Biochemist: A largely helical protein surface mixes greasy side chains with acidic ones, so a binder has to cover the former without stranding the latter away from water or a polar partner. That is the problem on this tail fiber assembly protein from Pseudomonas. The binder is a nanobody, numbered sequentially along its chain rather than by an antibody scheme.

The target sequence is: MEGFVITETSWAPYTESRGILDGETFVEEIPQWLIENLAKLDAERESRSLLSARMTVASDVIQPLQDDFDIEEISDENQAKLKAWKKYRSALGKTPERVGWPVTPDWPPLPEVGLA

The starting nanobody is: QVQLQESGGGLVQAGGSLRLSCAASGSVSRIKVMGWYRQAPGKQRELVAVIQKVVTLYADSVKGRFTISRDNAKNTVYLQMDSLRPEDTAVYYCNAILSRGSSGYYWGQGTQVTVSS

How do they meet?

Structural biologist: All the structures and binding effects here are computed predictions, and none should be taken as a laboratory measurement. The nanobody's CDR2 covers target Ala53, Arg54, Val57 and Leu110, while its Lys32 and Gln52 engage target Asp60. CDR3 lies over target Val61, Pro64 and Leu65, and the framework meets target Trp85 and the C-terminal tail. Each candidate is compared with the baseline, the best design so far.

Biochemist: What does p.Val33Leu/p.Val50Thr do to the nanobody?

Structural biologist: It ranks lower, so the starting design stays. Val33 in CDR1 only grazes target Asp60, as Val50 in CDR2 does target Val57. One substitution adds bulk and the other polarity, but the candidate cannot be placed reliably, so contacts do not explain the loss.

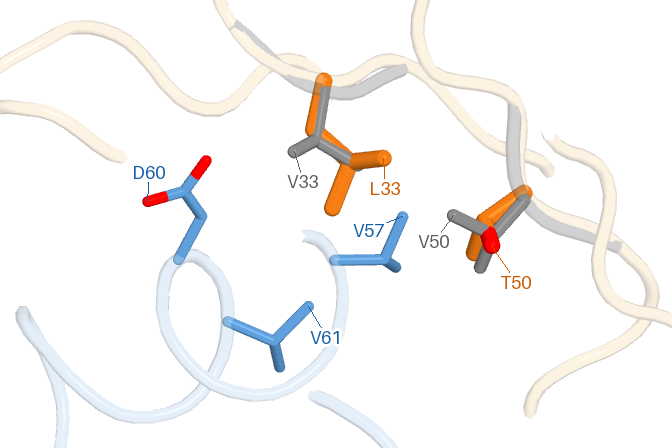
The p.Val33Leu/p.Val50Thr candidate is overlaid on the earlier pose near target Val57, Asp60 and Val61, with old side chains gray, new ones orange and target residues blue. These views use one predicted model apiece and draw its polar contacts as dashes; the description keeps to bonds found in a majority of the models.

Biochemist: And p.Val55Ile/p.Ser103Ala?

Structural biologist: Predicted binding is weaker, and neither is kept. Val55 in CDR2 rests against target Ala53 and Val57, and Ser103 in CDR3 brushes target Asp68. Isoleucine might crowd the helix, but the new arrangement is uncertain and either substitution could be responsible.

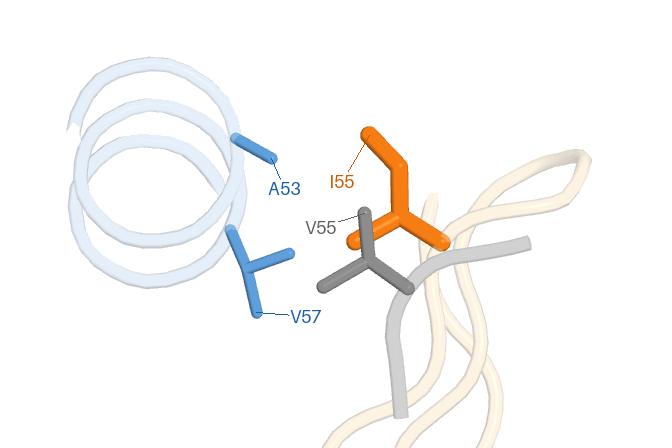
The p.Val55Ile substitution is shown beside target Ala53 and Val57.

Biochemist: What about p.Ser103Gly?

Structural biologist: It ranks higher and becomes the baseline. Where serine hardly reaches target Asp68, glycine makes a backbone hydrogen bond to it. Nearby binder residues gain hydrogen bonds too: the Gly101 backbone to target Asp67, Ser102 to target Asp68, and Tyr105 to target Asn78. Glycine allows backbone angles that other residues disfavor, which probably lets CDR3 settle against this acidic stretch.

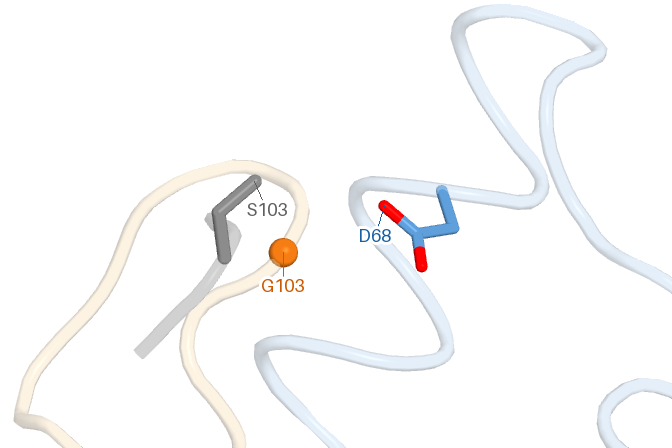
The p.Ser103Gly substitution is shown with target Asp68.

Biochemist: How does p.Val55Thr/p.Ile97Ala fare?

Structural biologist: It outperforms the baseline in silico, and both are carried forward. Thr55 keeps valine's branched shape and its contacts with target Ala53 and Val57. In CDR3, Ile97 presses on target Pro64, whereas alanine only skims Asp60, Val61 and Pro64.

Elsewhere, binder Val33 now leans on target Asp60, framework Tyr37 hydrogen-bonds to target Trp85, and framework Arg45 forms a salt bridge with target Glu77. Binder Tyr105 loses its hydrogen bonds to target Asp68 and Asn78. Less bulk at 97 may let the framework seat differently, though the two substitutions cannot be credited separately.

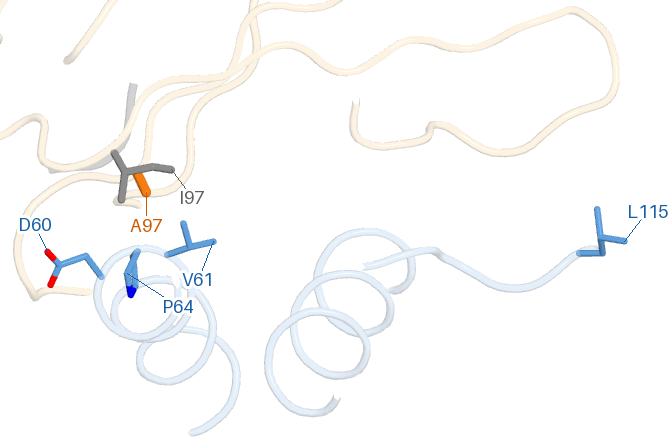
The p.Ile97Ala substitution appears among target Asp60, Val61, Pro64 and Leu115.

Biochemist: What happens with p.Tyr58Trp/p.Arg100Gln?

Structural biologist: It ranks far lower and is dropped. Either ring at CDR2 position 58 makes only glancing contact with target Leu110. Arg100 in CDR3 lies against target Gln63, while glutamine just brushes Gln63 and Asp67. That looser contact may matter, but such modest differences hardly explain so large a fall.

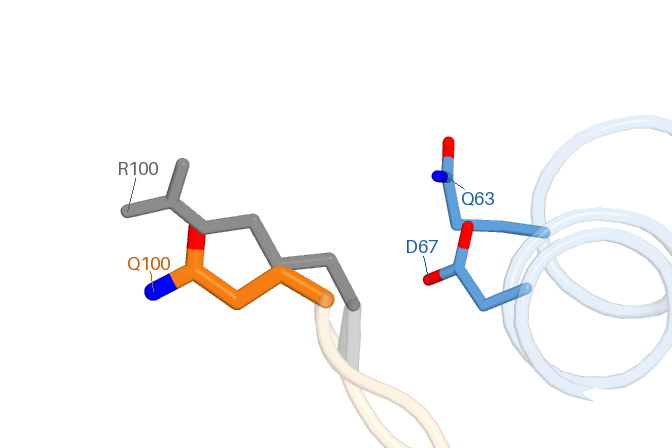
The p.Arg100Gln substitution is drawn with target Gln63 and Asp67.

Biochemist: And p.Tyr105Gln?

Structural biologist: Predicted binding is much weaker, so tyrosine stays. This CDR3 ring sits against target Leu65 and Asn78. Glutamine keeps the Leu65 contact and hydrogen-bonds to target Lys81, as binder Tyr37 now does too. I infer that these bonds, which compete with water, cannot repay the loss of a broad aromatic surface.

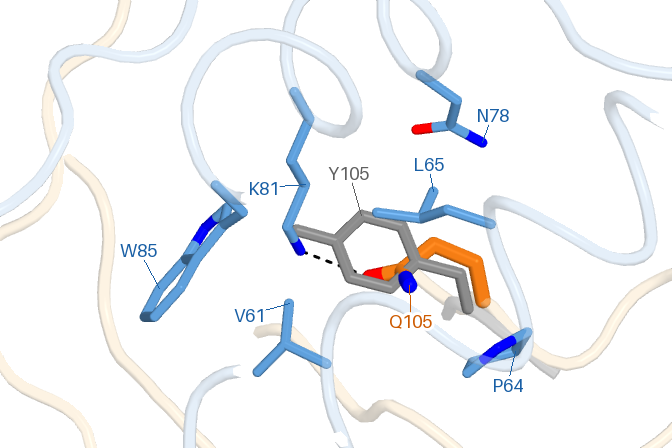
The p.Tyr105Gln substitution is shown with target residues including Leu65, Asn78 and Lys81.

Biochemist: What comes of p.Leu57Thr/p.Gly103Tyr?

Structural biologist: It is far inferior by the score, and the baseline holds. Leu57 in CDR2 contacts target Arg54 and Leu110, and the Gly103 backbone bonds to target Asp68. Threonine offers less hydrophobic reach, and tyrosine could distort the loop. Both ideas are conjecture, since no dependable binding geometry emerges.

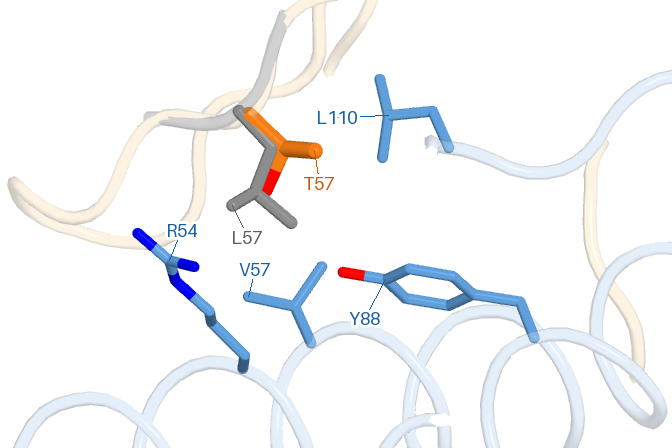
The p.Leu57Thr substitution is overlaid on the earlier pose near target Arg54, Val57, Tyr88 and Leu110.

Biochemist: How about p.Ser102Thr?

Structural biologist: The ranking is essentially unchanged, and serine is retained. Ser102 in CDR3 touches target Ile71, and threonine adds contact with Asp67. There seems to be room for the extra methyl group, but filling it brings no evident reward.

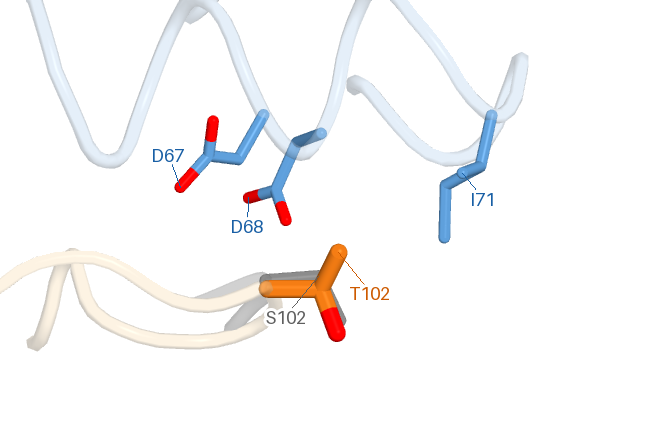
The p.Ser102Thr substitution appears beside target Asp67, Asp68 and Ile71.

Biochemist: And p.Thr55His/p.Ala97Thr?

Structural biologist: The pair is expected to hurt considerably and is set aside. Thr55 fits against target Ala53 and Val57, while Ala97 sits just within reach of target Asp60, Val61 and Pro64. Both replacements are larger and might push the nanobody off the helix, although its position is too uncertain to show that.

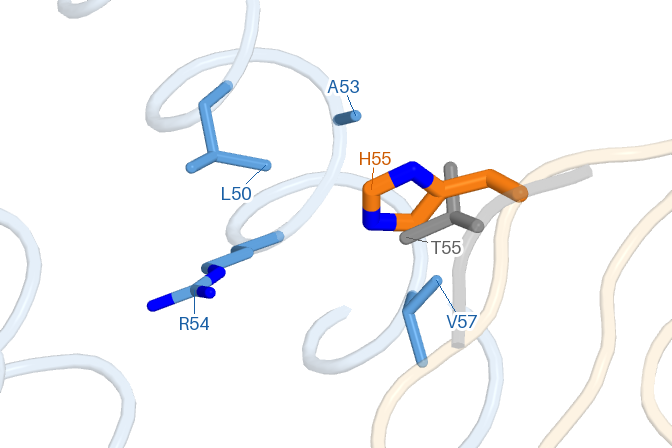
The p.Thr55His substitution is drawn with target Leu50, Ala53, Arg54 and Val57.

Biochemist: What does p.Lys32Leu/p.Tyr105Asp give?

Structural biologist: It underperforms badly in silico, so neither is adopted. Lys32 in CDR1 lies against target Asp60, and Tyr105 against target Leu65 and Asn78. The new contacts cannot be assigned. Still, removing a positive charge and adding a negative one plausibly suits this acidic surface poorly, and the ring is lost again.

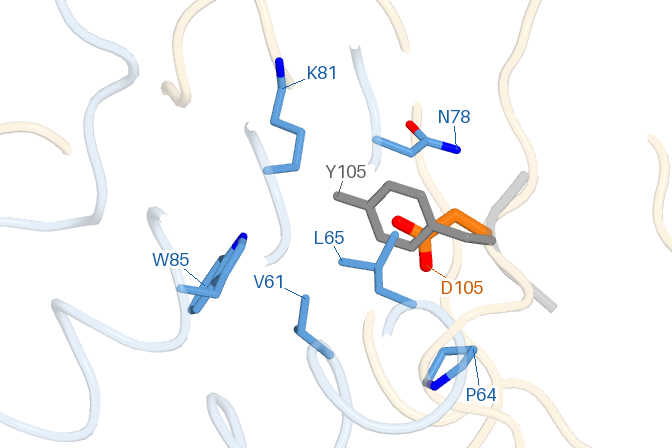
The p.Tyr105Asp substitution is overlaid on the earlier pose near target Leu65, Asn78 and Lys81.

Biochemist: What about p.Val50Phe/p.Arg100Lys?

Structural biologist: This ranks far below the baseline and is discarded. By now binder Val50 rests on target Trp85, with Arg100 still on target Gln63. Phenylalanine may be too large for that space, while lysine keeps the charge but loses arginine's flat guanidinium group. Without a trustworthy model of the complex, the cause stays open.

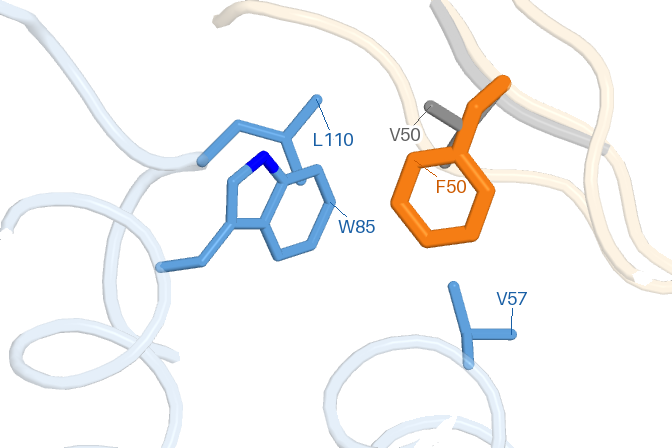
The p.Val50Phe substitution is overlaid on the earlier pose beside target Val57, Trp85 and Leu110.

Biochemist: And p.Gln52Arg/p.Arg100Val?

Structural biologist: Predicted binding is stronger, and this becomes the baseline. Gln52 in CDR2 touches target Val57 and hydrogen-bonds to Asp60. Arginine stretches along Thr56, Val57 and Asp60 and forms a salt bridge with that aspartate, offering both a carbon chain for the greasy surface and a charge for the acid.

Val100 trades arginine's packing against target Gln63 for a backbone hydrogen bond to it, while binder Gly101 loses its backbone bond to target Asp67. The salt bridge is an attractive explanation, but either substitution may contribute.

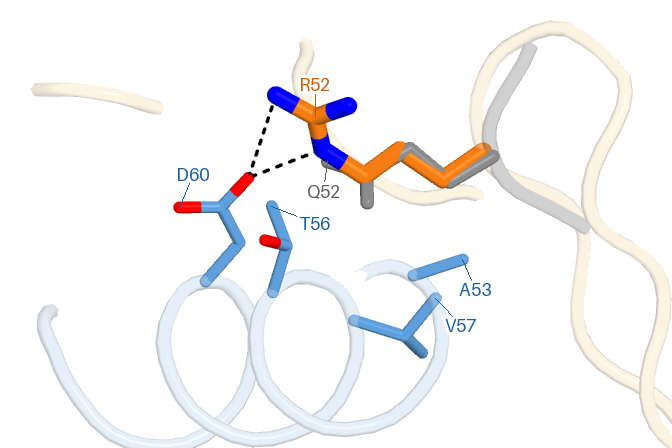
The p.Gln52Arg substitution is shown with target Ala53, Thr56, Val57 and Asp60.

Biochemist: How does p.Leu98Tyr/p.Gly101Thr do?

Structural biologist: By the score it is greatly inferior, and neither is kept. Both CDR3 residues lightly touch target Gln63 and Pro64, with Gly101 also near Asp67. The candidate has no well-defined placement. Larger side chains might disturb the loop's shape, since light contact need not mean spare room.

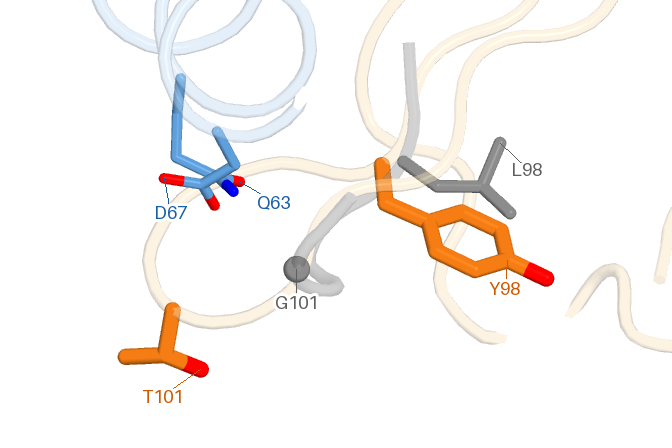
The p.Leu98Tyr/p.Gly101Thr candidate is overlaid on the earlier pose near target Gln63 and Asp67.

Biochemist: What of p.Thr55Ser/p.Tyr58Phe?

Structural biologist: It ranks much lower, leaving the baseline in place. Thr55 loses a methyl group where it meets target Ala53 and Val57, and Tyr58, at the edge of target Leu110, loses its hydroxyl. No reliable complex explains the drop. Position 55 may prefer the size of valine or threonine, although every replacement there comes with a second substitution.

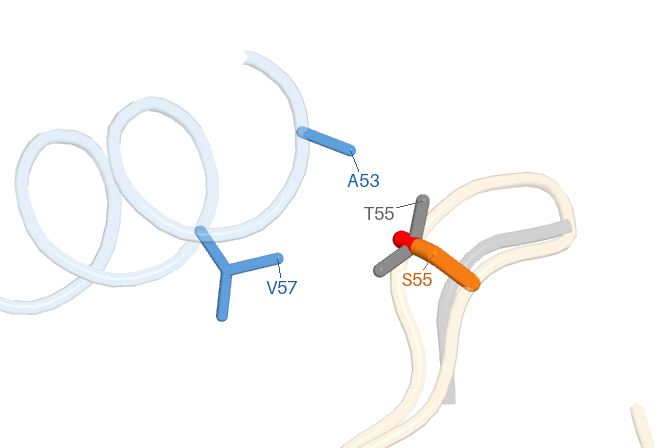
The p.Thr55Ser substitution is overlaid on the earlier pose beside target Ala53 and Val57.

Biochemist: And p.Ser102Leu/p.Gly103Asp?

Structural biologist: Predicted binding is far weaker, so both are dropped. In the baseline, Ser102 nestles against target Asp67, Asp68 and Ile71, and the Gly103 backbone bonds to Asp68. The candidate sits differently, with Leu102 against the target's Trp107 and Asp103 lacking a consistent partner. Repulsion between acids, or lost glycine flexibility, could disfavor the original arrangement.

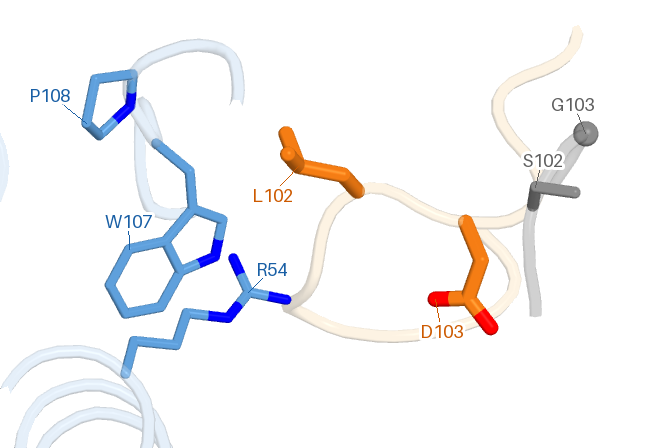
The p.Ser102Leu/p.Gly103Asp candidate is shown near target Arg54, Trp107 and Pro108, with the old binder overlaid on the new pose.

Biochemist: What happens with p.Val33Ile/p.Arg52Gln?

Structural biologist: In silico it underperforms severely and is not retained. Val33 contacts target Asp60 and Val61, where isoleucine could be crowded. Glutamine at 52 cannot make arginine's salt bridge to target Asp60. Yet earlier baselines dock with Gln52, so that loss alone may not explain why this candidate finds no convincing fit.

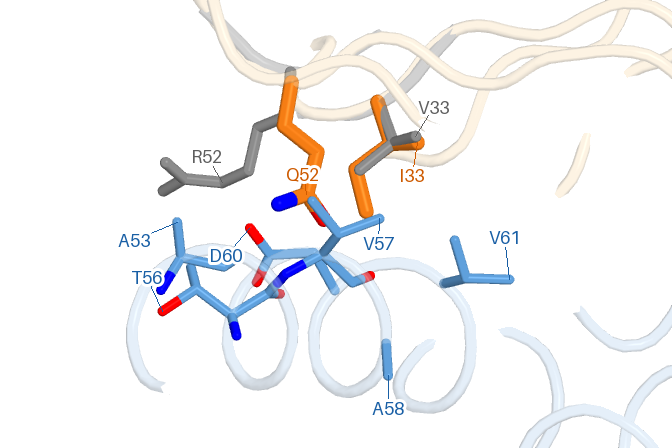
The p.Val33Ile/p.Arg52Gln candidate is overlaid on the earlier pose near target Thr56, Val57, Asp60 and Val61.

Biochemist: How about p.Arg52Lys/p.Gly103Tyr?

Structural biologist: It is expected to hurt greatly, and the baseline stands. Lysine keeps the charge but may not reproduce arginine's fit along target Thr56, Val57 and Asp60. Tyrosine again replaces the glycine that bonds to target Asp68. Both Tyr103 candidates lack a settled orientation, which casts suspicion on it without isolating it.

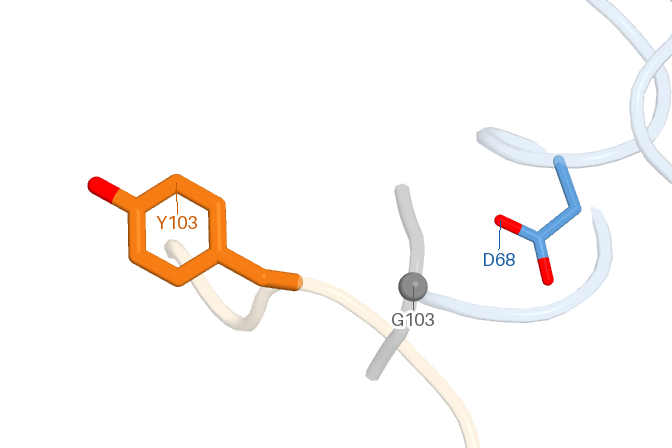
The p.Gly103Tyr substitution is overlaid on the earlier pose beside target Asp68.

Biochemist: And p.Val54Asp/p.Tyr105Phe?

Structural biologist: It is superior by the score, and both join the baseline. Neither valine nor aspartate at CDR2 position 54 has a persistent target contact. Phe105 keeps tyrosine's contacts with target Leu65 and Asn78, suggesting that the ring matters and the hydroxyl is dispensable. These unchanged contacts do not explain the gain or reveal which substitution supplies it.

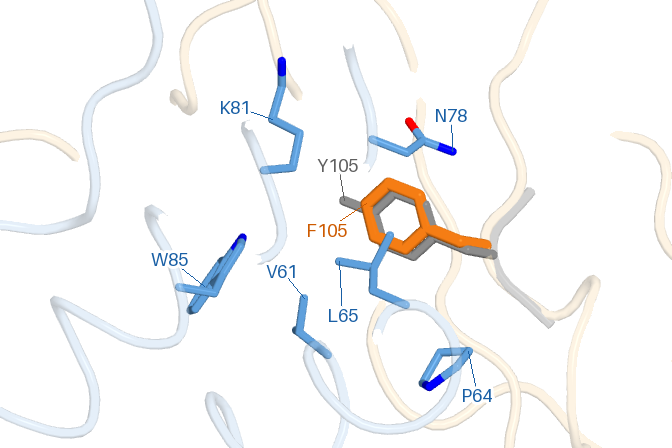
The p.Tyr105Phe substitution appears with target residues including Leu65, Asn78 and Trp85.

Biochemist: What does p.Leu98Asp/p.Phe105Ala do?

Structural biologist: It ranks far lower and is rejected. Aspartate puts a charge where Leu98 skirts target Gln63 and Pro64, and alanine removes the ring lying on target Leu65 and Asn78. The resulting interface is unresolved, but the outcome agrees with the other candidates that lose this ring.

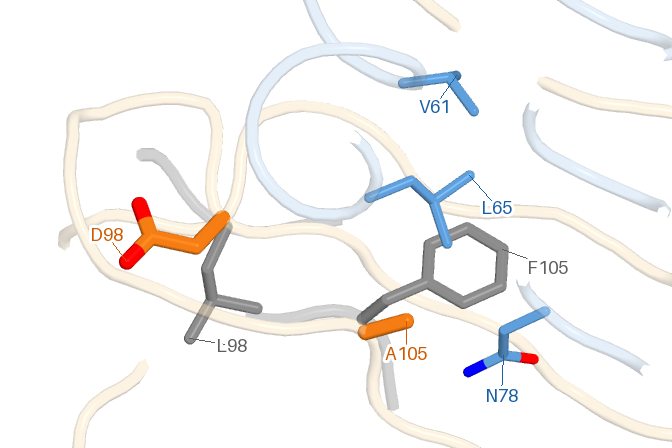
The p.Leu98Asp/p.Phe105Ala candidate is overlaid on the earlier pose near target Val61, Leu65 and Asn78.

Biochemist: Which design is best overall?

Structural biologist: The one carrying p.Gln52Arg/p.Val54Asp/p.Val55Thr/p.Ile97Ala/p.Arg100Val/p.Ser103Gly/p.Tyr105Phe. It ranks far above the start, and its interface is predicted with moderate confidence.

Its sequence is: QVQLQESGGGLVQAGGSLRLSCAASGSVSRIKVMGWYRQAPGKQRELVAVIRKDTTLYADSVKGRFTISRDNAKNTVYLQMDSLRPEDTAVYYCNAALSVGSGGFYWGQGTQVTVSS

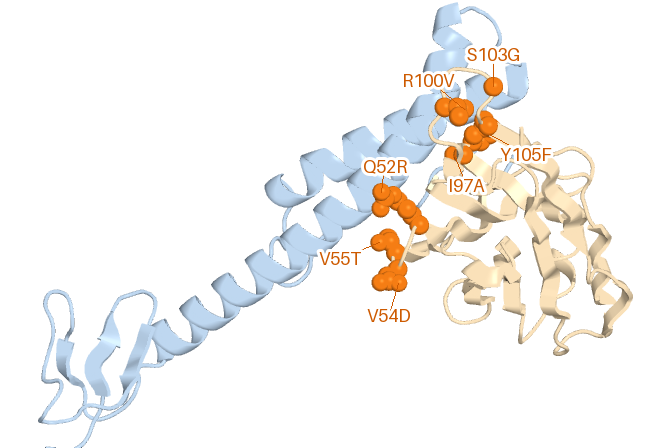
The whole final complex is shown with the target pale blue, the binder pale orange and side chains that differ from the start as orange spheres.

Biochemist: So what does this target want from a binder?

Structural biologist: The predictions most clearly favor glycine at binder position 103, whose backbone meets target Asp68, and an aromatic ring at 105 against target Leu65 and Asn78. Single substitutions support both, and show that 102 accepts serine or threonine. Paired substitutions suggest arginine at 52 for target Asp60, a compact branched residue at 55 over target Ala53 and Val57, a small one at 97, and valine at 100, whose backbone bonds to target Gln63.

The favored design also keeps Lys32 and Val33 against target Asp60 and Val61, and hydrophobic Leu47, Val50 and Leu57 over the patch around target Trp85 and Leu110. Its framework adds polar links from Tyr37, Arg45 and Trp107 to target Trp85, Glu77 and Asn78, respectively.

The predictions argue against giving up the ring at 105, even for extra hydrogen bonds. More tentatively, since these changes come in pairs, they disfavor added bulk at binder positions 33, 50, 55 and 103, and acidic side chains in the part of CDR3 that faces the target.